# Reshaping a nanobody against ParE

The target is the plasmid stabilization protein ParE from Pseudomonadota: MVKPWRLTPLAEGNLADIAVWTVDGFGQAQAIHYRDALIARINALAAGVLPHPRPCSVLMQPRSSISRLTYFREGGHYIIMRETDELLEIIGFLHESSNLPDLLEALS

The starting nanobody is: QLQLVESGGGLVQAGGSMRLSCAASGSSSYDAAGWHRQAPGKQRELVAAIFGTFKFYDDSVKGRFTISRDNTKNTVYLQMNSLKVEDTAVYYCARKPFSPSARLYWGQGTQVTVSS

The site on ParE combines a helical surface, including Trp21, Asp24, Phe26, Gln30, His33 and Tyr34, with strand and loop residues around His77 and His95. Numbering runs sequentially along each chain, without an antibody scheme. All structures and outcomes here are computed, and none is measured.

## Tyr30→Lys + Lys55→Thr

The starting nanobody has no reliable pose on ParE. What happens with Tyr30→Lys in its CDR1 loop and Lys55→Thr in CDR2?

The design ranks far better and becomes the running best. Lys30 forms a salt bridge with ParE's Glu96, despite the target's positive Arg73 nearby, while Thr55 makes no lasting contact. The charge pair may help, but neither replacement is tested alone.

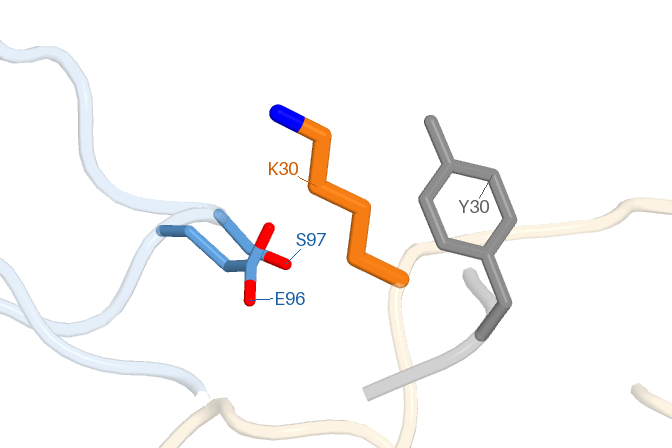
Tyr30→Lys near ParE's Glu96 and Ser97, with the old binder overlaid on the new pose (old side chain gray, new orange, target residues blue). In every panel, a dashed line is a polar contact in that particular model; the discussion ignores those that don't recur across predictions.

## Lys30→Tyr + Lys96→Leu

Lys30 pairs with ParE's Glu96, while Lys96 in CDR3 pairs with the target's Asp24 and lies against Trp21, Gly25 and Phe26. Can tyrosine and leucine stand in?

The result is far inferior by the score and has no dependable pose. Removing both salt bridges is a plausible cause.

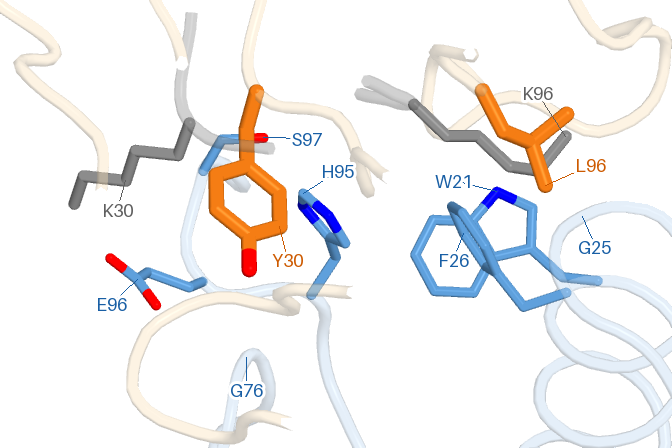
Lys30→Tyr + Lys96→Leu, with ParE's Trp21, Phe26 and Glu96.

## Pro97→Val + Phe98→Tyr

In CDR3, Pro97's backbone hydrogen-bonds to ParE's Trp21, and Phe98 nestles among the target's Trp21, Gly76, His77, His95 and Glu96. How do valine and tyrosine fare?

They rank far worse. Val97 keeps the backbone bond, and Tyr98 hydrogen-bonds to ParE's His77 but leaves Gly76 and Glu96. The nanobody's Lys30 also loses its salt bridge. Either a looser loop or the added hydroxyl could be responsible.

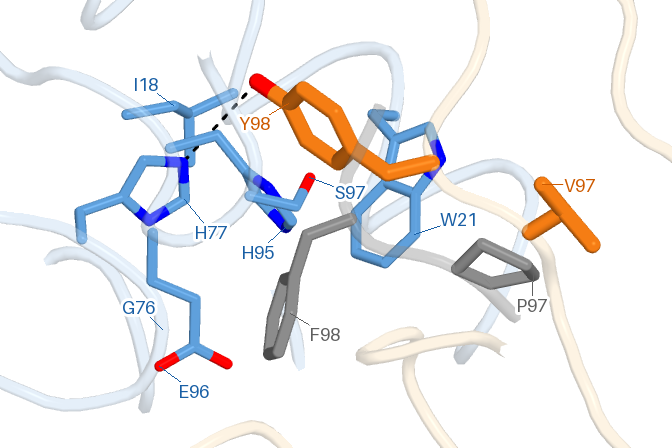
Pro97→Val + Phe98→Tyr, with ParE's Trp21, His77 and His95.

## Gly34→Val + Phe51→Gly

Gly34 in CDR1 grazes ParE's Phe26, and Phe51 in CDR2 rests against the target's Thr22, Phe26 and Tyr34. What if the first grows and the second shrinks?

This design ranks far worse and cannot be placed with confidence. Lost aromatic packing, crowding by valine, or both may explain it.

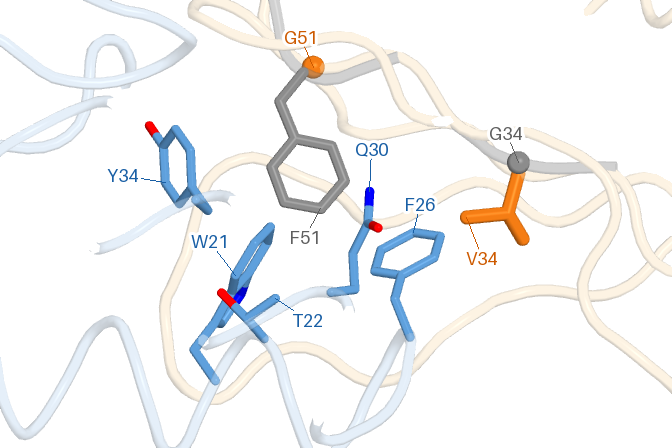
Gly34→Val + Phe51→Gly, overlaid on the earlier pose, with ParE's Thr22, Phe26 and Tyr34.

## Phe54→Tyr

Phe54 in CDR2 lies along ParE's helical His33, Tyr34 and Ala37. What does adding a hydroxyl do?

The design is superior by the score, so Tyr54 joins the running best. It retains those contacts, reaches ParE's Gln30, and hydrogen-bonds to both Gln30 and His33. This partly polar surface seems to suit tyrosine, even though the nanobody's Lys30 loses its salt bridge.

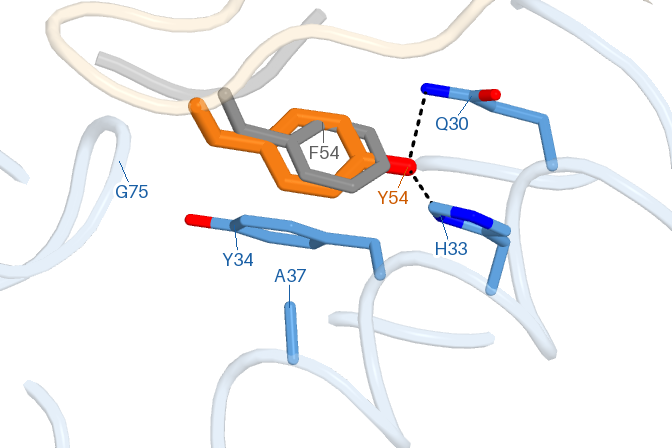
Phe54→Tyr, with ParE's Gln30, His33, Tyr34 and Ala37.

## Tyr54→Arg

Tyr54 now combines packing with hydrogen bonds to ParE's Gln30 and His33. How does arginine compare?

It ranks worse. Arg54 forms a salt bridge with the target's Glu74 and touches Ala37 and Gly75, but abandons Gln30, His33 and Tyr34. The charge pair apparently cannot make up for the ring's fit.

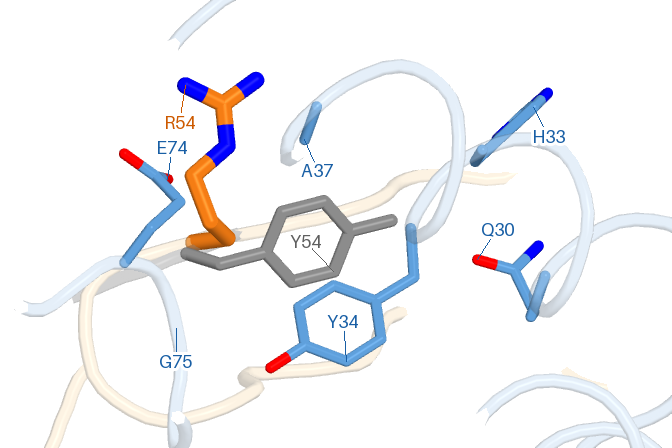
Tyr54→Arg, with ParE's Gln30, His33 and Glu74.

## Phe51→Ser

The nanobody's Phe51 meets ParE's Thr22, Phe26, Gln30 and Tyr34. Can a small polar residue serve here?

Serine is far inferior by the score, leaving the pose uncertain. It is probably too small and polar to cover this aromatic patch.

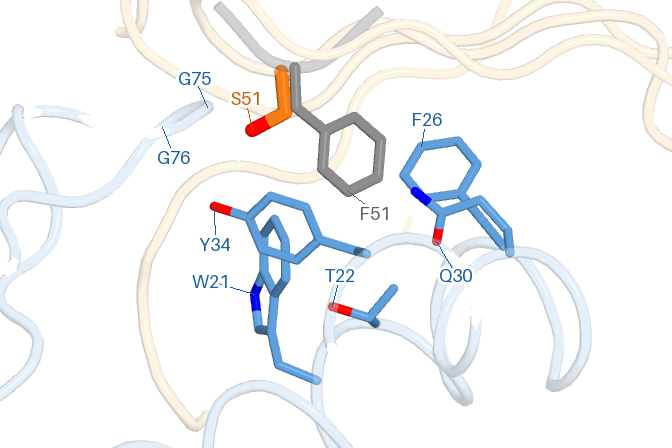
Phe51→Ser, with ParE's Thr22, Phe26, Gln30 and Tyr34.

## Phe51→Met

What about methionine, which is hydrophobic and flexible, where Phe51 meets that same patch?

The design ranks far worse. Met51 touches ParE's Trp21 and Tyr34 and makes a backbone hydrogen bond with Gly76, but misses Thr22, Phe26 and Gln30. CDR3's contacts shift too. A flat ring seems to matter beyond hydrophobicity alone.

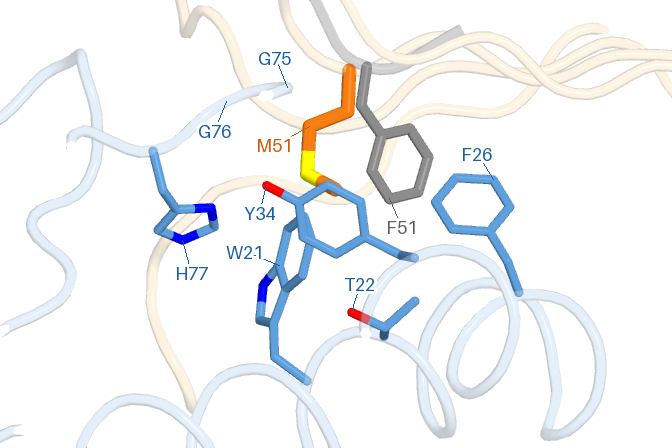
Phe51→Met, with ParE's Trp21, Tyr34 and Gly76.

## Ala33→Val

Ala33 in CDR1 only brushes ParE's Phe26. What does a larger side chain bring?

Valine ranks far worse. Its contact stays marginal, while the nanobody's Phe51 loses the target's Phe26, and both Phe51 and Tyr54 lose packing against the target's Gln30. The branched side chain may displace CDR2.

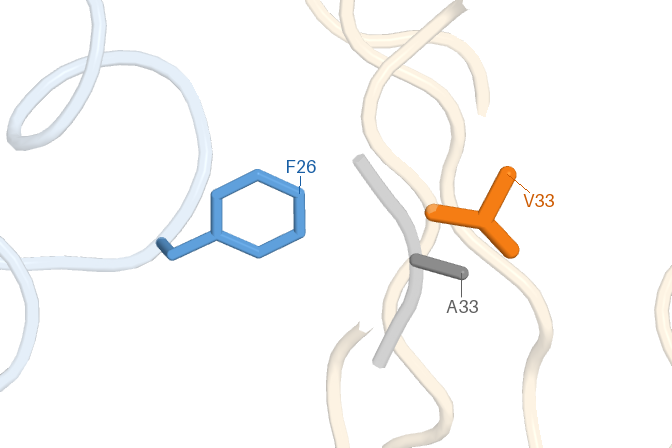
Ala33→Val beside ParE's Phe26.

## Phe98→His

Phe98 in CDR3 sits among ParE's Trp21, Gly76, His77 and His95. Will a smaller, more polar ring do?

By the score, histidine is far inferior. It packs only against the target's His95, though its backbone bonds to Trp21, and the nanobody's Ser99 and Pro100 lose contacts. It likely fills the space less completely.

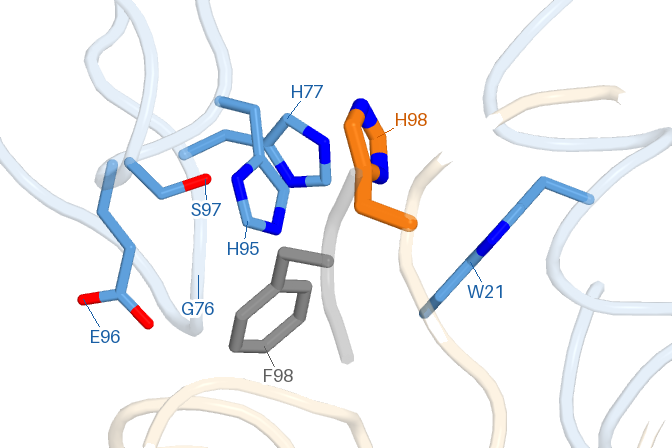
Phe98→His, with ParE's Trp21, His77 and His95.

## Gly52→Gln + Phe98→Thr

Gly52 in CDR2 skims ParE's Arg73 and Gly75, while Phe98 occupies its niche by the target's Trp21. What comes of glutamine and threonine?

The pair ranks far worse, and no convincing pose emerges. Losing the ring is a likely contributor, though glutamine could also crowd CDR2.

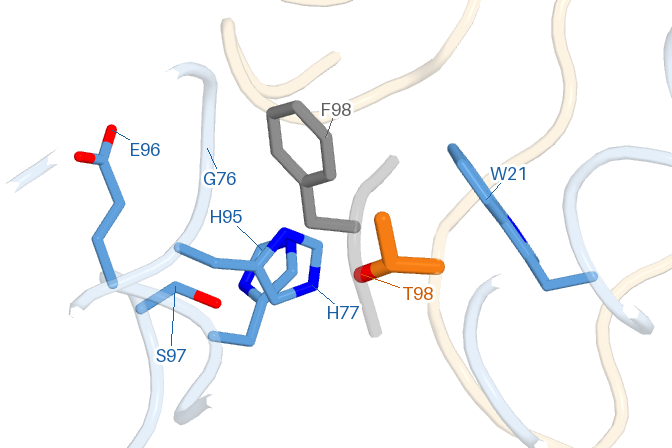
Phe98→Thr, with ParE's Trp21, His77 and His95.

## Ser29→Gly

Ser29 in CDR1 makes only glancing contact with ParE's Ser97. Does its side chain matter?

The design ranks about the same, and the running best keeps serine. Gly29 has no persistent contact, and the nanobody's Tyr54 loses its hydrogen bond to the target's His33. Position 29 appears peripheral.

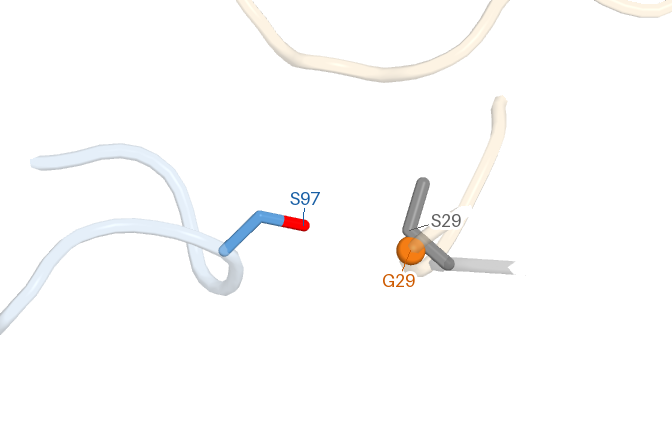
Ser29→Gly beside ParE's Ser97.

## Leu104→Thr

Leu104 in CDR3 leans on ParE's Gly25. How does the smaller, polar threonine do?

It ranks better and is carried into the running best. Thr104 only grazes the target's Asp24 and Gly25, so contacts do not explain the gain. A polar residue may be more comfortable at this acidic edge.

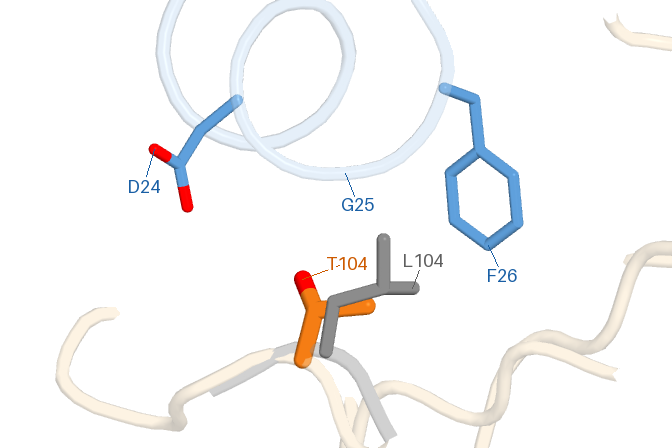
Leu104→Thr, with ParE's Asp24, Gly25 and Phe26.

## Lys96→Trp + Phe98→Ser

In CDR3, Lys96 pairs with ParE's Asp24, and both it and Phe98 press against the target's Trp21. What if position 96 gains an aromatic group while 98 gives one up?

The combination is far inferior by the score and lacks a reliable pose. It removes a charge and a well-packed ring, and either loss could matter.

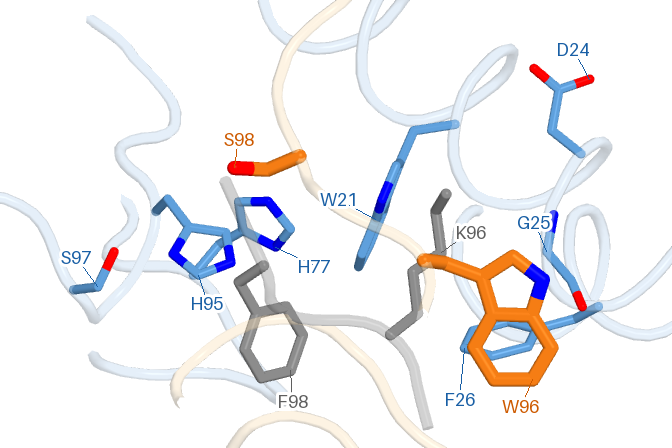
Lys96→Trp + Phe98→Ser, with ParE's Trp21, Asp24 and His95.

## Lys96→Trp

Besides its salt bridge, Lys96 stretches across ParE's Trp21, Gly25 and Phe26. How does tryptophan fare with the nanobody's Phe98 intact?

It ranks far worse. Trp96 covers the same residues and hydrogen-bonds to Gly25's backbone, but the salt bridge disappears and CDR2 loses contacts. Both the lost charge and the added bulk probably count.

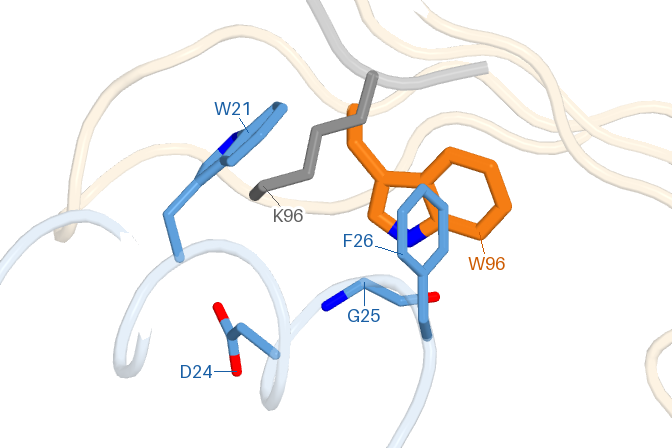
Lys96→Trp, with ParE's Trp21, Asp24, Gly25 and Phe26.

## Phe56→Leu

Phe56 in CDR2 rests on ParE's Gln30 and His33. Can leucine take over?

This design is inferior by the score. Leu56 trades the target's His33 for Phe26, and the nanobody's Phe51, Tyr54 and Ser99 each lose an interaction. The ring may help hold its neighbors against the helix.

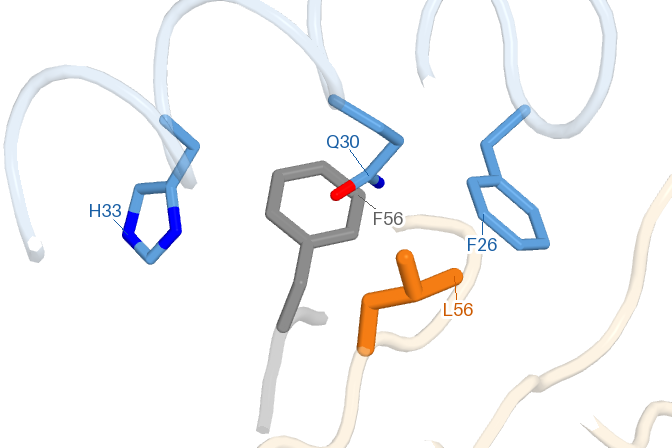
Phe56→Leu, with ParE's Phe26, Gln30 and His33.

## Phe51→Gly

Phe51 now touches ParE's Trp21, Thr22, Phe26, Gln30 and Tyr34. What happens when glycine is the only replacement?

The nanobody ranks worse and adopts a different pose, with Gly51 just reaching the target's Ala16, Asp17 and Val20. This suggests that the ring anchors the earlier arrangement.

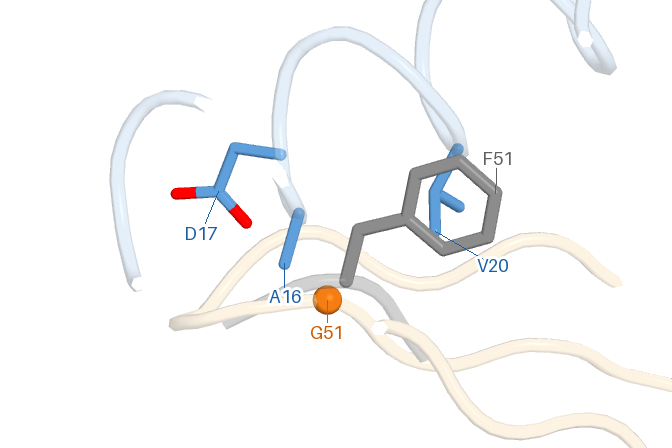
Phe51→Gly near ParE's Ala16, Asp17 and Val20, with the old binder overlaid on the new pose.

## Thr53→Arg

Thr53 in CDR2 scarcely meets ParE's Gly75. What does a long, positive side chain do here?

Arginine is far inferior by the score. It lands near the target's Arg73, while the nanobody's Phe51 and Tyr54 lose helix contacts. Repulsion between like charges is the likely reason.

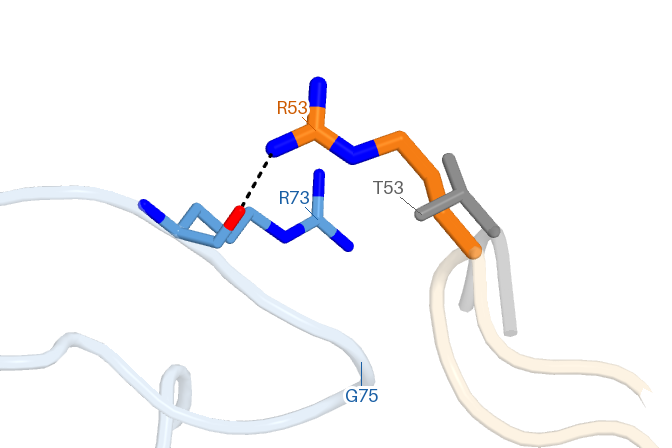
Thr53→Arg, with ParE's Arg73 and Gly75.

## Tyr30→Lys + Phe54→Tyr + Lys55→Thr + Leu104→Thr

The best design overall carries these four replacements: QLQLVESGGGLVQAGGSMRLSCAASGSSSKDAAGWHRQAPGKQRELVAAIFGTYTFYDDSVKGRFTISRDNTKNTVYLQMNSLKVEDTAVYYCARKPFSPSARTYWGQGTQVTVSS

It ranks far better than the start, and its predicted interface is moderately confident.

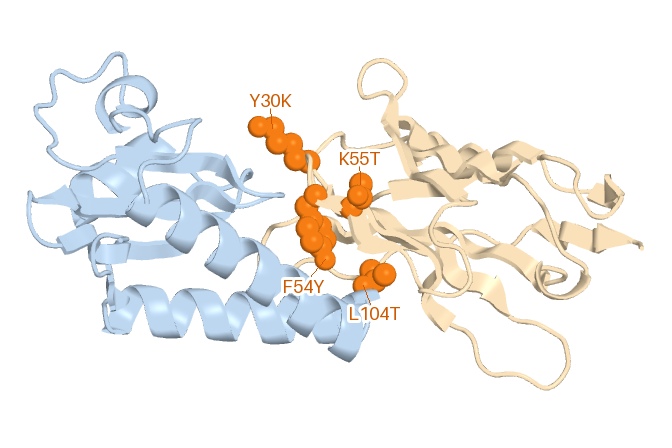
The final complex, with ParE pale blue, the nanobody pale orange and the replaced side chains as orange spheres.

## What ParE wants from a binder

The predictions favor an aromatic core on the nanobody. Phenylalanine suits position 51, against ParE's Phe26 and Tyr34; position 56, against its Gln30 and His33; and position 98, among its Trp21, His77 and His95. Tyrosine at 54 adds hydrogen bonds to the packing.

Around that core, they favor lysine at 96 for the target's Asp24, a CDR3 backbone that bonds to its Trp21, and threonine over leucine at 104. The nanobody's Lys30 and Thr55 are supported only as a pair.

They disfavor removing the core rings or the charge at 96, adding bulk at 33, and placing a positive side chain at 53 beside ParE's Arg73. In these models, a new salt bridge or hydrogen bond seldom repays disturbed packing.